User: The target is the group II intron-encoded protein LtrA from Streptomyces.

Target sequence: MGWGGGRFDDLYNFVADPGFLLVAWDRVRGNKGSRTAGVDGRTARSVEAGQGVEDFLGGLRSQLKDRSFRPLPVRERMIPKAGGKLRRLGIATVTDRVVQASLKLVLEPIFEGLRS

Starting minibinder: FEHYPKAFQALLDVLAKGSHTVKERIDKKTGNPVRVLTIGDNKIELSRAIRHGRPVLVVKITVVENGETTVYRLILPDNGDVEDQ

In silico complex, binder last:
Amino acid sequence: MGWGGGRFDDLYNFVADPGFLLVAWDRVRGNKGSRTAGVDGRTARSVEAGQGVEDFLGGLRSQLKDRSFRPLPVRERMIPKAGGKLRRLGIATVTDRVVQASLKLVLEPIFEGLRS
Amino acid sequence: FEHYPKAFQALLDVLAKGSHTVKERIDKKTGNPVRVLTIGDNKIELSRAIRHGRPVLVVKITVVENGETTVYRLILPDNGDVEDQ
């Protein structure tokens, strides 16, 4: 009853948590490639310069809480690999990247035992 | 890539459903640990791998609805990109 792993009653609610979203934002803005926009043309920098981080995250939390958030398609990019061949890479929107980062924070305790 | 939005949405939808249990196992073929989250009839399976020299999170989402089973996969590097299967 009290010991089992799996005392996460609503993992989705943690994804939408304001603290989690703020940490997720900080990780996204610091990643390499953060200057590359997805299909909506936005970057972390353009959010900071325009809408502002507080409004951006508040709006995103609202969309998560009311279940209106919808991931967008990735922008395809071909990048070189060894041997001169190309591989496909998907560039997610900054909004999707923040949600992904928040998801990873929620799932991170589960990861602690996944190292091989 | 064309299934990325649906796969990501499925992950969020499954996480939003009720209580869950967590189990772990070792993939006998790869030796990699797998964490299995079970939420009702649905499952989320998490593992780590290396793709193109980069660590990635591999997510398998199994959705059962009205007796129909759909499986989604996401391969997510740490930097928020999406890897093709």
């Amino acid at each position: 009853m009290g010991w089992g792993g799996g005392r996460f009653d609503d993992l989705y609610n943690f994804v939408a948590d304001p603290g989690f979203l703020l940490v997720a934002w900080d990780r996204v803005r610091g990643n390499k490639g953060s200057r590359t926009a997805g299909v909506d043309g936005r970057t972390a920098r353009s959010v900071e310069a325009g809408q502002g981080v507080e409004d951006f995250l508040g709006g995103l939390r609202s969309q998560l809480k009311d279940r209106s958030f919808r991931p967008l398609p990735v922008r395809e990019r071909m990048i070189p690999k060894a041997g001169g061949k190309l591989r496909r890479l998907g560039i997610a929107t900054v909004t999707d990247r923040v949600v992904q980062a928040s998801l990873k924070l929620v799932l991170e305790p589960i990861f602690e035992g996944l190292r091989s | 890539f064309e299934h990325y939005p649906k796969a990501f949405q499925a992950l969020l939808d499954v996480l939003a459903k009720g209580s869950h249990t967590v189990k772990e196992r070792i993939d006998k073929k790869t030796g990699n640990p797998v964490r299995v989250l079970t939420i009702g009839d649905n499952k989320i399976e998490l593992s780590r791998a290396i793709r193109h020299g980069r660590p990635v999170l591999v997510v398998k989402i199994t959705v059962v609805e009205n007796g129909e089973t759909t499986v989604y996969r996401l391969i997510l590097p740490d930097n928020g990109d999406v890897e093709d299967q």

All structures and binding changes here come from computational predictions, not measurements.

The first candidate changes binder His20 to Phe and Gly80 to Met, both in loops. His20 contacts target Gly6, Phe8 and Leu11, while Gly80 grazes the area around target Arg97. Where does predicted binding stand relative to the start?

Model: Ahead, so this becomes the current lead. Phe20 touches target Leu11 and makes a backbone hydrogen bond with target Phe8, while Met80 only brushes target Asn31. A nonpolar ring may suit the leucine, but neither change is isolated.

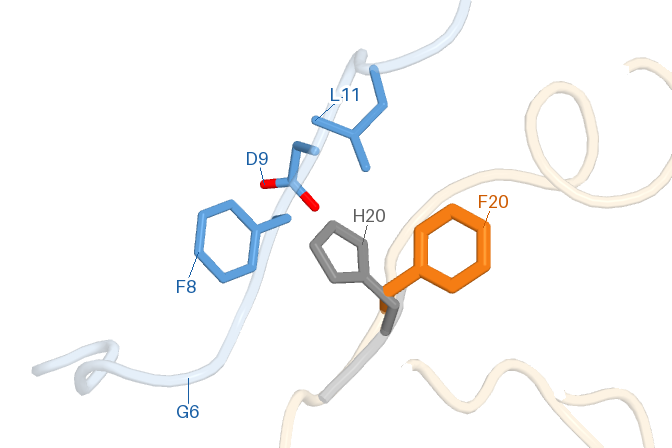
His20 to Phe near target Gly6, Phe8, Asp9 and Leu11, with the old side chain gray, the new one orange and target residues blue. These views use one predicted model apiece and draw its polar contacts as dashes; the description keeps to bonds found in a majority of the models.

User: Next come Tyr4 to Arg and Phe20 to Met. Tyr4, in the binder's helix, touches target Val74 and hydrogen-bonds to Gln100; Phe20 meets target Leu11. Claim: predicted binding beats the current lead. Agree or disagree?

Model: Disagree; it is about equal, so the lead stays. Arg4 keeps the Gln100 bond and Met20 the backbone bond, which may be why the lost Val74 and Leu11 contacts are tolerated.

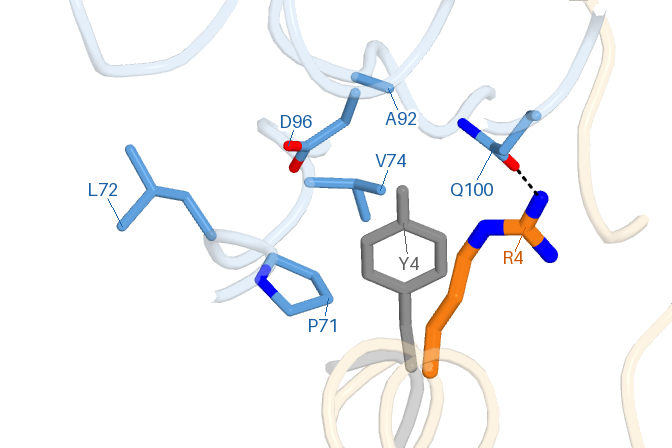
Tyr4 to Arg near target Val74, Asp96 and Gln100.

User: Are Phe8 to Leu and Asp81 to Glu predicted to strengthen or weaken binding? The binder's helical Phe8 sits among target Phe69, Pro71, Asp96, Val99, Gln100 and Leu103; loop residue Asp81 skims target Asn31.

Model: Neither; predicted binding stays about the same. Leu8 retains only Pro71, but Glu81 reaches target Leu89 and binder Leu11 reaches target Leu107, perhaps compensating.

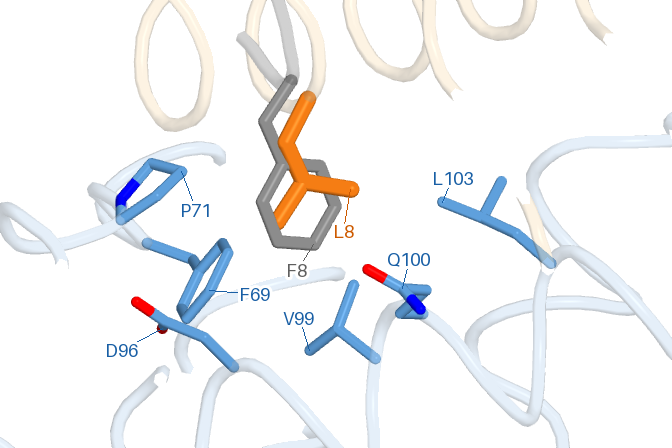
Phe8 to Leu near target Phe69, Pro71, Val99 and Leu103.

User: Do Ala16 to Gly and Met80 to Gly impair predicted binding? Ala16, in the helix, touches target Tyr12 and Arg67; Met80 brushes target Asn31.

Model: Yes, predicted binding is impaired. Gly16 keeps a backbone bond to Arg67 but loses Tyr12, and Gly80 makes only glancing contacts. The missing methyl and a looser helix could explain it, though either change may contribute.

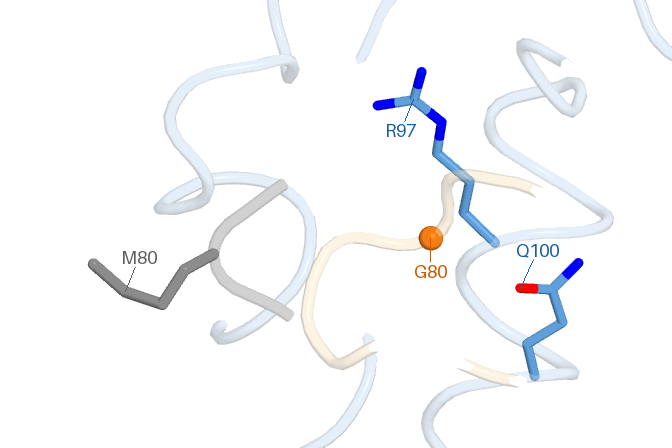
Met80 to Gly near target Arg97 and Gln100, with the old binder overlaid on the new pose.

User: Do Phe8 to His and Ser19 to Ala make the binder less effective in the predictions? Phe8 lies between target Pro71 and Leu103; loop residue Ser19 hydrogen-bonds to target Asp9.

Model: No, it is predicted to be equally effective. His8 keeps the old ring's neighbors except Leu103, probably through its similar flat shape. Ala19 gives up the Asp9 bond, which appears dispensable.

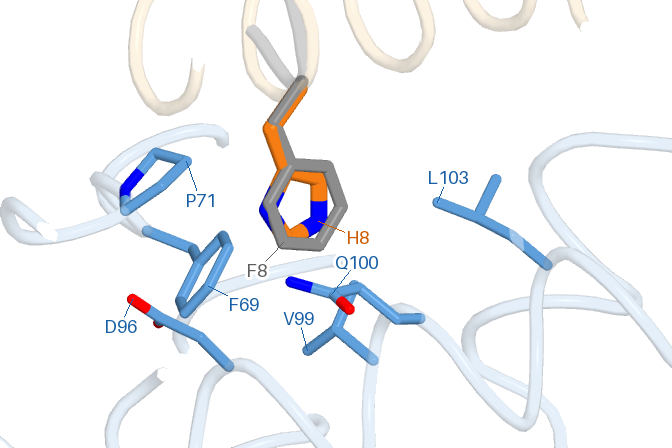
Phe8 to His near target Pro71, Asp96, Gln100 and Leu103.

User: Now take Phe1 to Gly and Leu12 to Tyr. The binder's terminal Phe1 covers target Val74, Glu76, Arg88, Leu89 and Gly90; its helical Leu12 nestles against target Tyr12, Phe69 and Leu103. Where does predicted binding stand?

Model: Far behind the current lead. Gly1 has no lasting contact. The new tyrosine hydrogen-bonds to target Tyr12 and the Leu64 backbone but leaves Phe69 and Leu103. It may fit this nonpolar pocket poorly, although stripping position 1 could also matter.

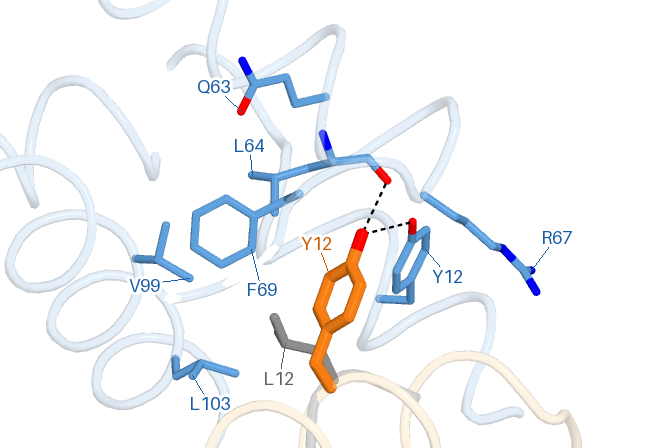
Leu12 to Tyr near target Tyr12, Leu64, Phe69 and Leu103.

User: The next candidate has Leu12 to Phe, in that same pocket, and Leu76 to Phe, on a strand touching target Gln100 and Lys104. Claim: it is predicted to bind better than the current lead. Agree?

Model: Disagree; predicted binding is far worse. Phe12 adds target Leu64 and Val99, and Phe76 trades Lys104 for Leu103. Binder Tyr4, Val22 and Leu46 all lose contacts, suggesting that the extra bulk disturbs the fit elsewhere.

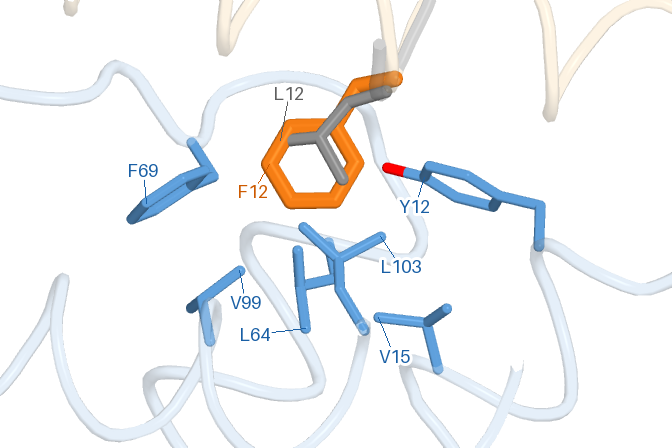
Leu12 to Phe near target Tyr12, Leu64, Phe69, Val99 and Leu103.

User: Should Pro5 to Ala and Asn79 to Asp strengthen or weaken predicted binding? Pro5, early in the helix, rests on target Pro71; loop residue Asn79 grazes target Asn31 and Lys104.

Model: Neither; it stays about the same. Ala5 still meets Pro71, so a small side chain seems sufficient, and Asp79 forms no salt bridge with Lys104.

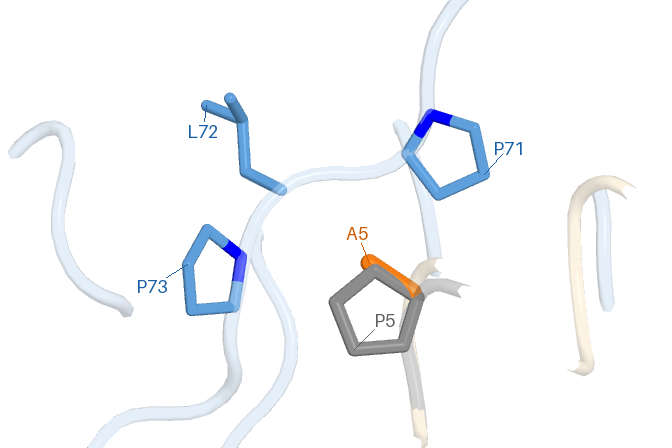
Pro5 to Ala near target Pro71, Leu72 and Pro73.

User: Are Met80 to Glu and Asp84 to Lys expected to impair binding? These residues in the binder's tail only skim target Asn31 and Leu89, respectively.

Model: No, predicted binding is left intact. Glu80 still skims Asn31, and Lys84 finds no stable partner. The tail seems too loosely engaged in this lead for these charges to matter.

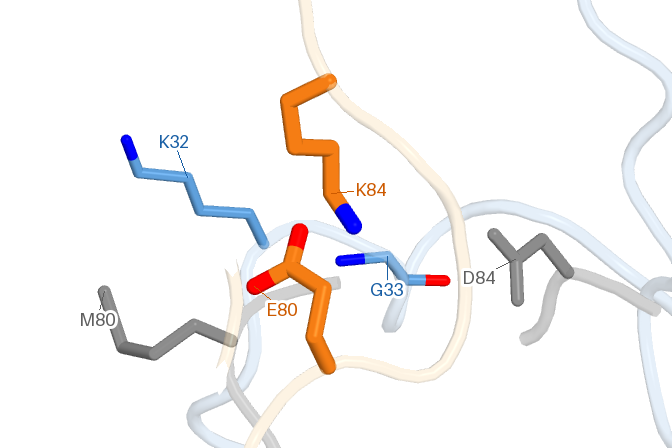
Met80 to Glu and Asp84 to Lys with target Lys32 and Gly33, the old binder overlaid on the new pose.

User: Do His52 to Asn and Asn79 to Asp make the binder less effective, as modelled? Loop residue His52 touches and hydrogen-bonds to target Arg87; Asn79 grazes target Asn31 and Lys104.

Model: No, it is modelled as equally effective. Asn52 lets go of Arg87, and Asp79 just brushes Asn31. The Arg87 contact probably contributes little.

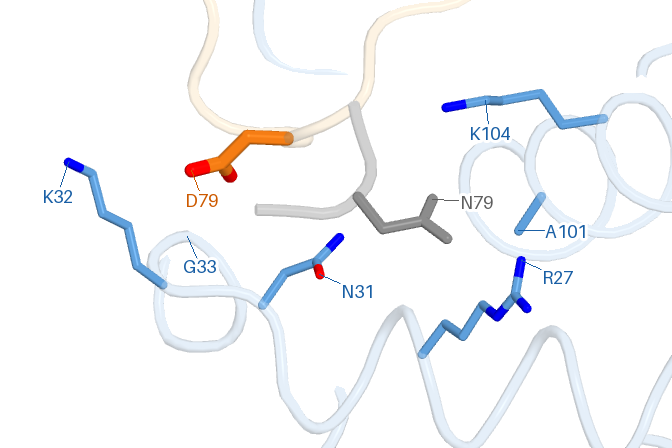
Asn79 to Asp near target Asn31 and Lys104.

User: Where do Phe1 to Met and His52 to Asp leave predicted binding? Phe1 covers the target strands around Val74 and Leu89, and His52 bonds to target Arg87.

Model: Level with the current lead. Met1 has no persistent contact, while Asp52 forms a salt bridge with Arg87. Either these offset each other or both matter little here.

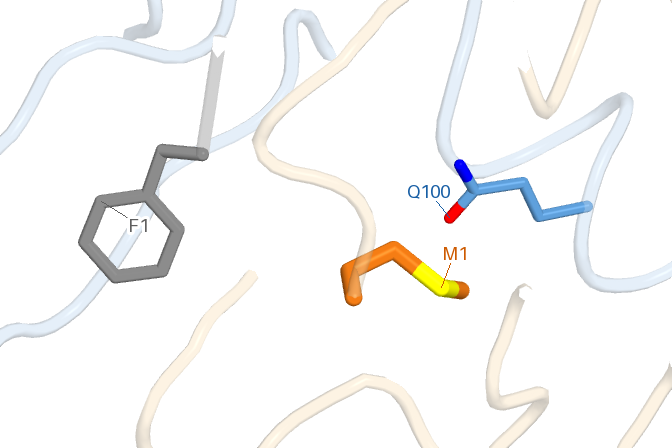
Phe1 to Met with target Gln100, the old binder overlaid on the new pose.

User: Consider Ala16 to Ser and Leu57 to Tyr. Ala16 meets target Tyr12 and Arg67; strand residue Leu57 touches target Leu107 and Phe111. Claim: predicted binding improves. Agree?

Model: Disagree; it is about equal. Ser16 keeps Tyr12 and hydrogen-bonds to Arg67. Tyr57 retains Phe111, reaches target Lys104 and Glu108 and bonds to Glu112, but leaves Leu107, so gains and losses may cancel.

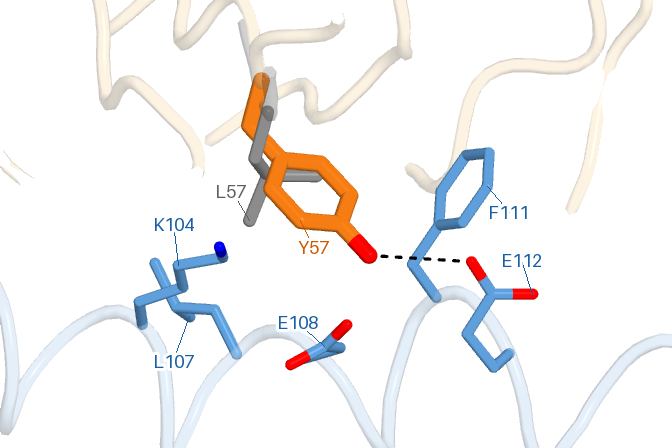
Leu57 to Tyr near target Lys104, Leu107, Glu108, Phe111 and Glu112.

User: Are Leu12 to Phe and Val22 to Phe predicted to strengthen or weaken binding? Leu12 occupies the target's Phe69 pocket; strand residue Val22 touches target Phe8 and Ile110 and makes a backbone bond with Gly6.

Model: They are predicted to weaken it greatly. Phe12 again adds target Leu64 and Val99, while Phe22 gains target Leu114 but loses Ile110 and Gly6. Every candidate with a ring at position 12 has fallen sharply, which suggests crowding, though each carries another change.

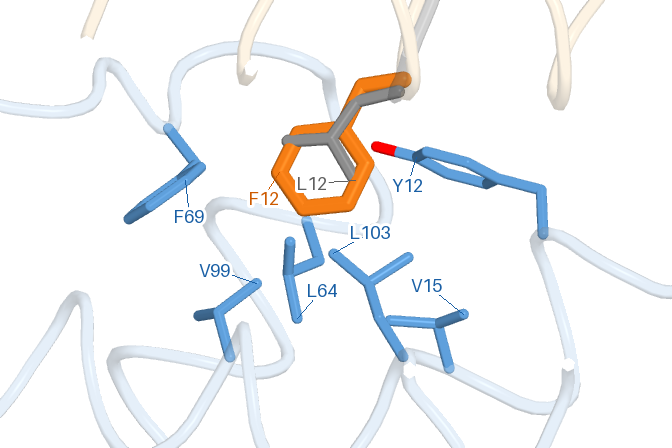
Leu12 to Phe near target Tyr12, Val15, Leu64, Phe69 and Leu103.

User: Do Phe1 to Met and Pro77 to Asn impair predicted binding? Phe1 lies over target Val74 and Arg88 through Gly90; the loop backbone at Pro77 hydrogen-bonds to target Lys104.

Model: No, predicted binding improves, and this becomes the current lead. Met1 now holds that same patch, while Asn77 only grazes Lys104. Binder Glu2 gains a salt bridge with target Arg88, binder Asp78 bonds to target Asn31, and Met80 reaches target Val28. Removing proline may let the tail settle, but the credit belongs to the pair.

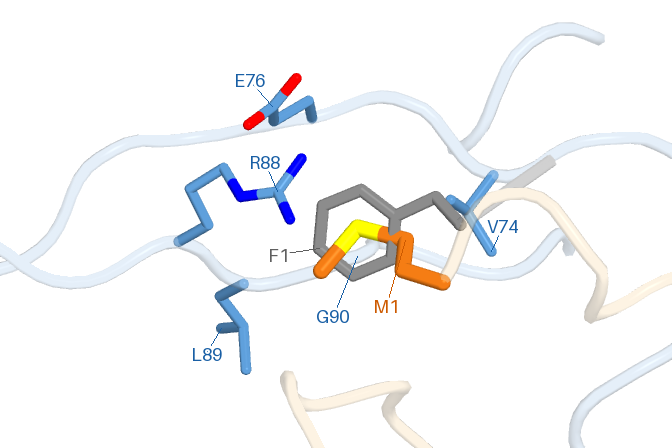
Phe1 to Met near target Val74, Glu76, Arg88, Leu89 and Gly90.

User: Are Phe8 to Leu and Met80 to Gly expected to make this lead less effective? Binder Phe8 spans target Pro71, Asp96, Val99, Gln100 and Leu103; Met80 now lies against target Val28, Arg97, Gln100 and Ala101.

Model: No, equally effective in the predictions. Leu8 keeps Pro71 and Gln100, and the Gly80 backbone bonds to Gln100. New contacts along the binder's helix may compensate. This tolerance makes Gly16 the likelier cause of the earlier double-glycine loss, although the lead differs.

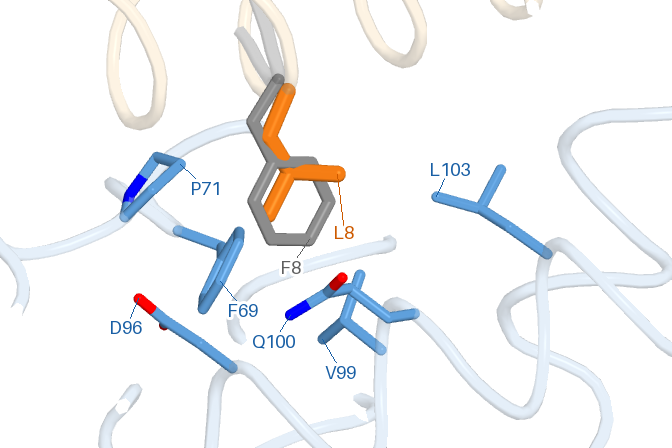
Phe8 to Leu near target Pro71, Val99, Gln100 and Leu103.

User: Where do Pro5 to Lys and Met80 to Ile put predicted binding? Pro5 rests on target Pro71, and Met80 sits by target Val28 and Ala101.

Model: Behind the current lead. Lys5 moves to target Leu72 and Pro73, and Ile80 to target Gly33, Thr36 and Ile91, keeping Arg97. Binder Glu2 loses its salt bridge. A long charged residue or a branched one may shift the binder's ends unfavorably.

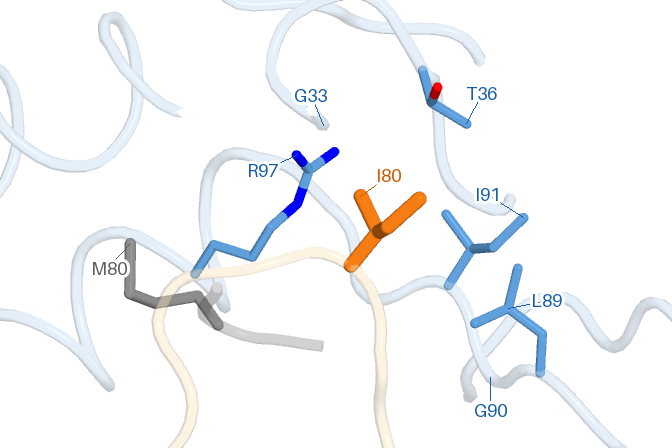
Met80 to Ile near target Gly33, Thr36, Ile91 and Arg97, with the old binder overlaid on the new pose.

User: Next are Met1 to Ile and Arg48 to Gln. Met1 contacts target Val74 and Arg88 through Gly90; strand residue Arg48 touches target Phe111 and forms salt bridges with Glu108 and Glu112. Claim: this is a better predicted binder. Agree?

Model: Disagree; it is predicted to bind worse. Ile1 loses Gly90, and Gln48 keeps only Phe111. Removing the positive charge facing the glutamates is a plausible cause, though it is not isolated.

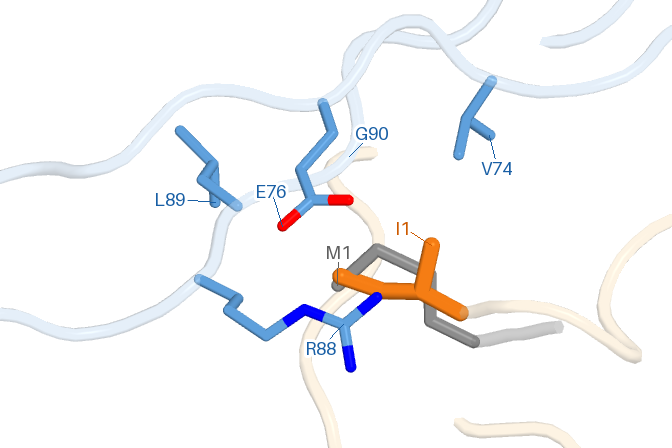
Met1 to Ile near target Val74, Arg88, Leu89 and Gly90.

User: Should Glu2 to Arg and Arg35 to Lys strengthen or weaken predicted binding? Glu2 pairs with target Arg88; strand residue Arg35 touches target Phe111 and Leu114 and bonds to the Phe111 backbone.

Model: Neither; it stays about the same. Arg2 has no lasting partner, and Lys35 simply leans on Phe111. The lost polar bonds may be too exposed to water to contribute much.

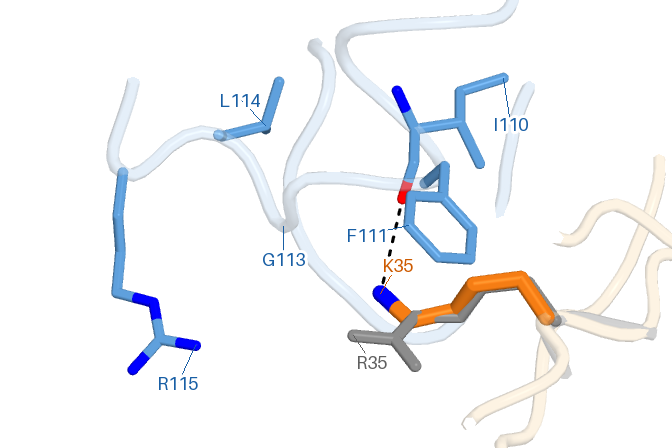
Arg35 to Lys near target Ile110, Phe111 and Leu114.

User: Do Leu12 to Ile and Leu37 to Gln impair predicted binding? Leu12 meets target Tyr12, Phe69 and Leu103; strand residue Leu37 touches target Ile110.

Model: Yes, predicted binding is severely impaired. Ile12 loses Leu103, Gln37 only skims target Leu11, Leu107 and Ile110, and binder Leu46 also leaves Ile110. Isoleucine's branching may misfit the pocket, and a polar amide probably suits the neighboring hydrophobic surface poorly.

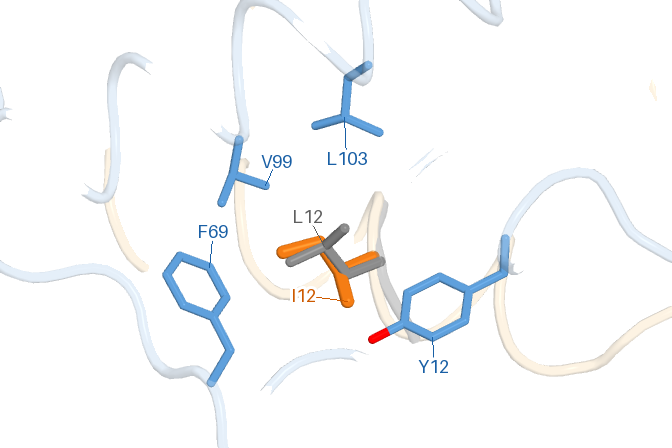
Leu12 to Ile near target Tyr12, Phe69, Val99 and Leu103.

User: Which design is best overall, and what does this target want?

Model: The best carries Phe1 to Met, His20 to Phe, Pro77 to Asn and Gly80 to Met. It is predicted to bind far better than the start, with a confidently modelled interface.

Final sequence: MEHYPKAFQALLDVLAKGSFTVKERIDKKTGNPVRVLTIGDNKIELSRAIRHGRPVLVVKITVVENGETTVYRLILNDNMDVEDQ

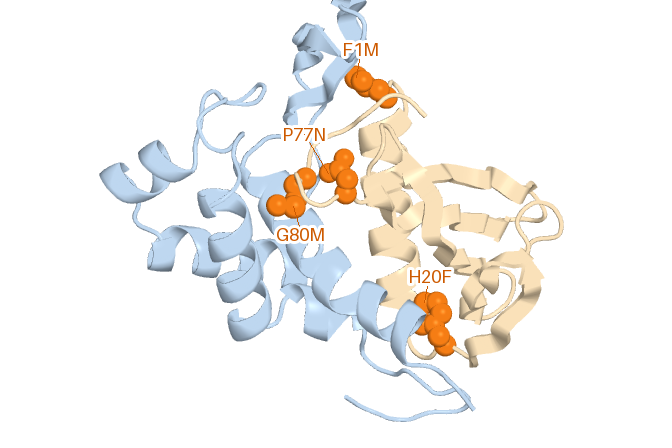
The final complex, with the target pale blue, the binder pale orange and side chains differing from the start as orange spheres.

The predictions favor leucine at binder position 12, against target Tyr12, Phe69 and Leu103, and nonpolar residues at 37 and 46, facing the target's Ile110 surface. They also favor a positive side chain at 48 beside target Glu108 and Glu112, and a small one at 16 against target Tyr12. The best design adds Met1 over target Val74, Phe20 by target Leu11 and a tail with Asn77 and Met80. Binder positions 8, 52 and 79 appear tolerant.

The predictions argue most strongly against rings or isoleucine at 12, and more tentatively against Gly16, Gln37, Gln48, and Lys5 with Ile80. Because every candidate pairs its changes, each preference remains an inference.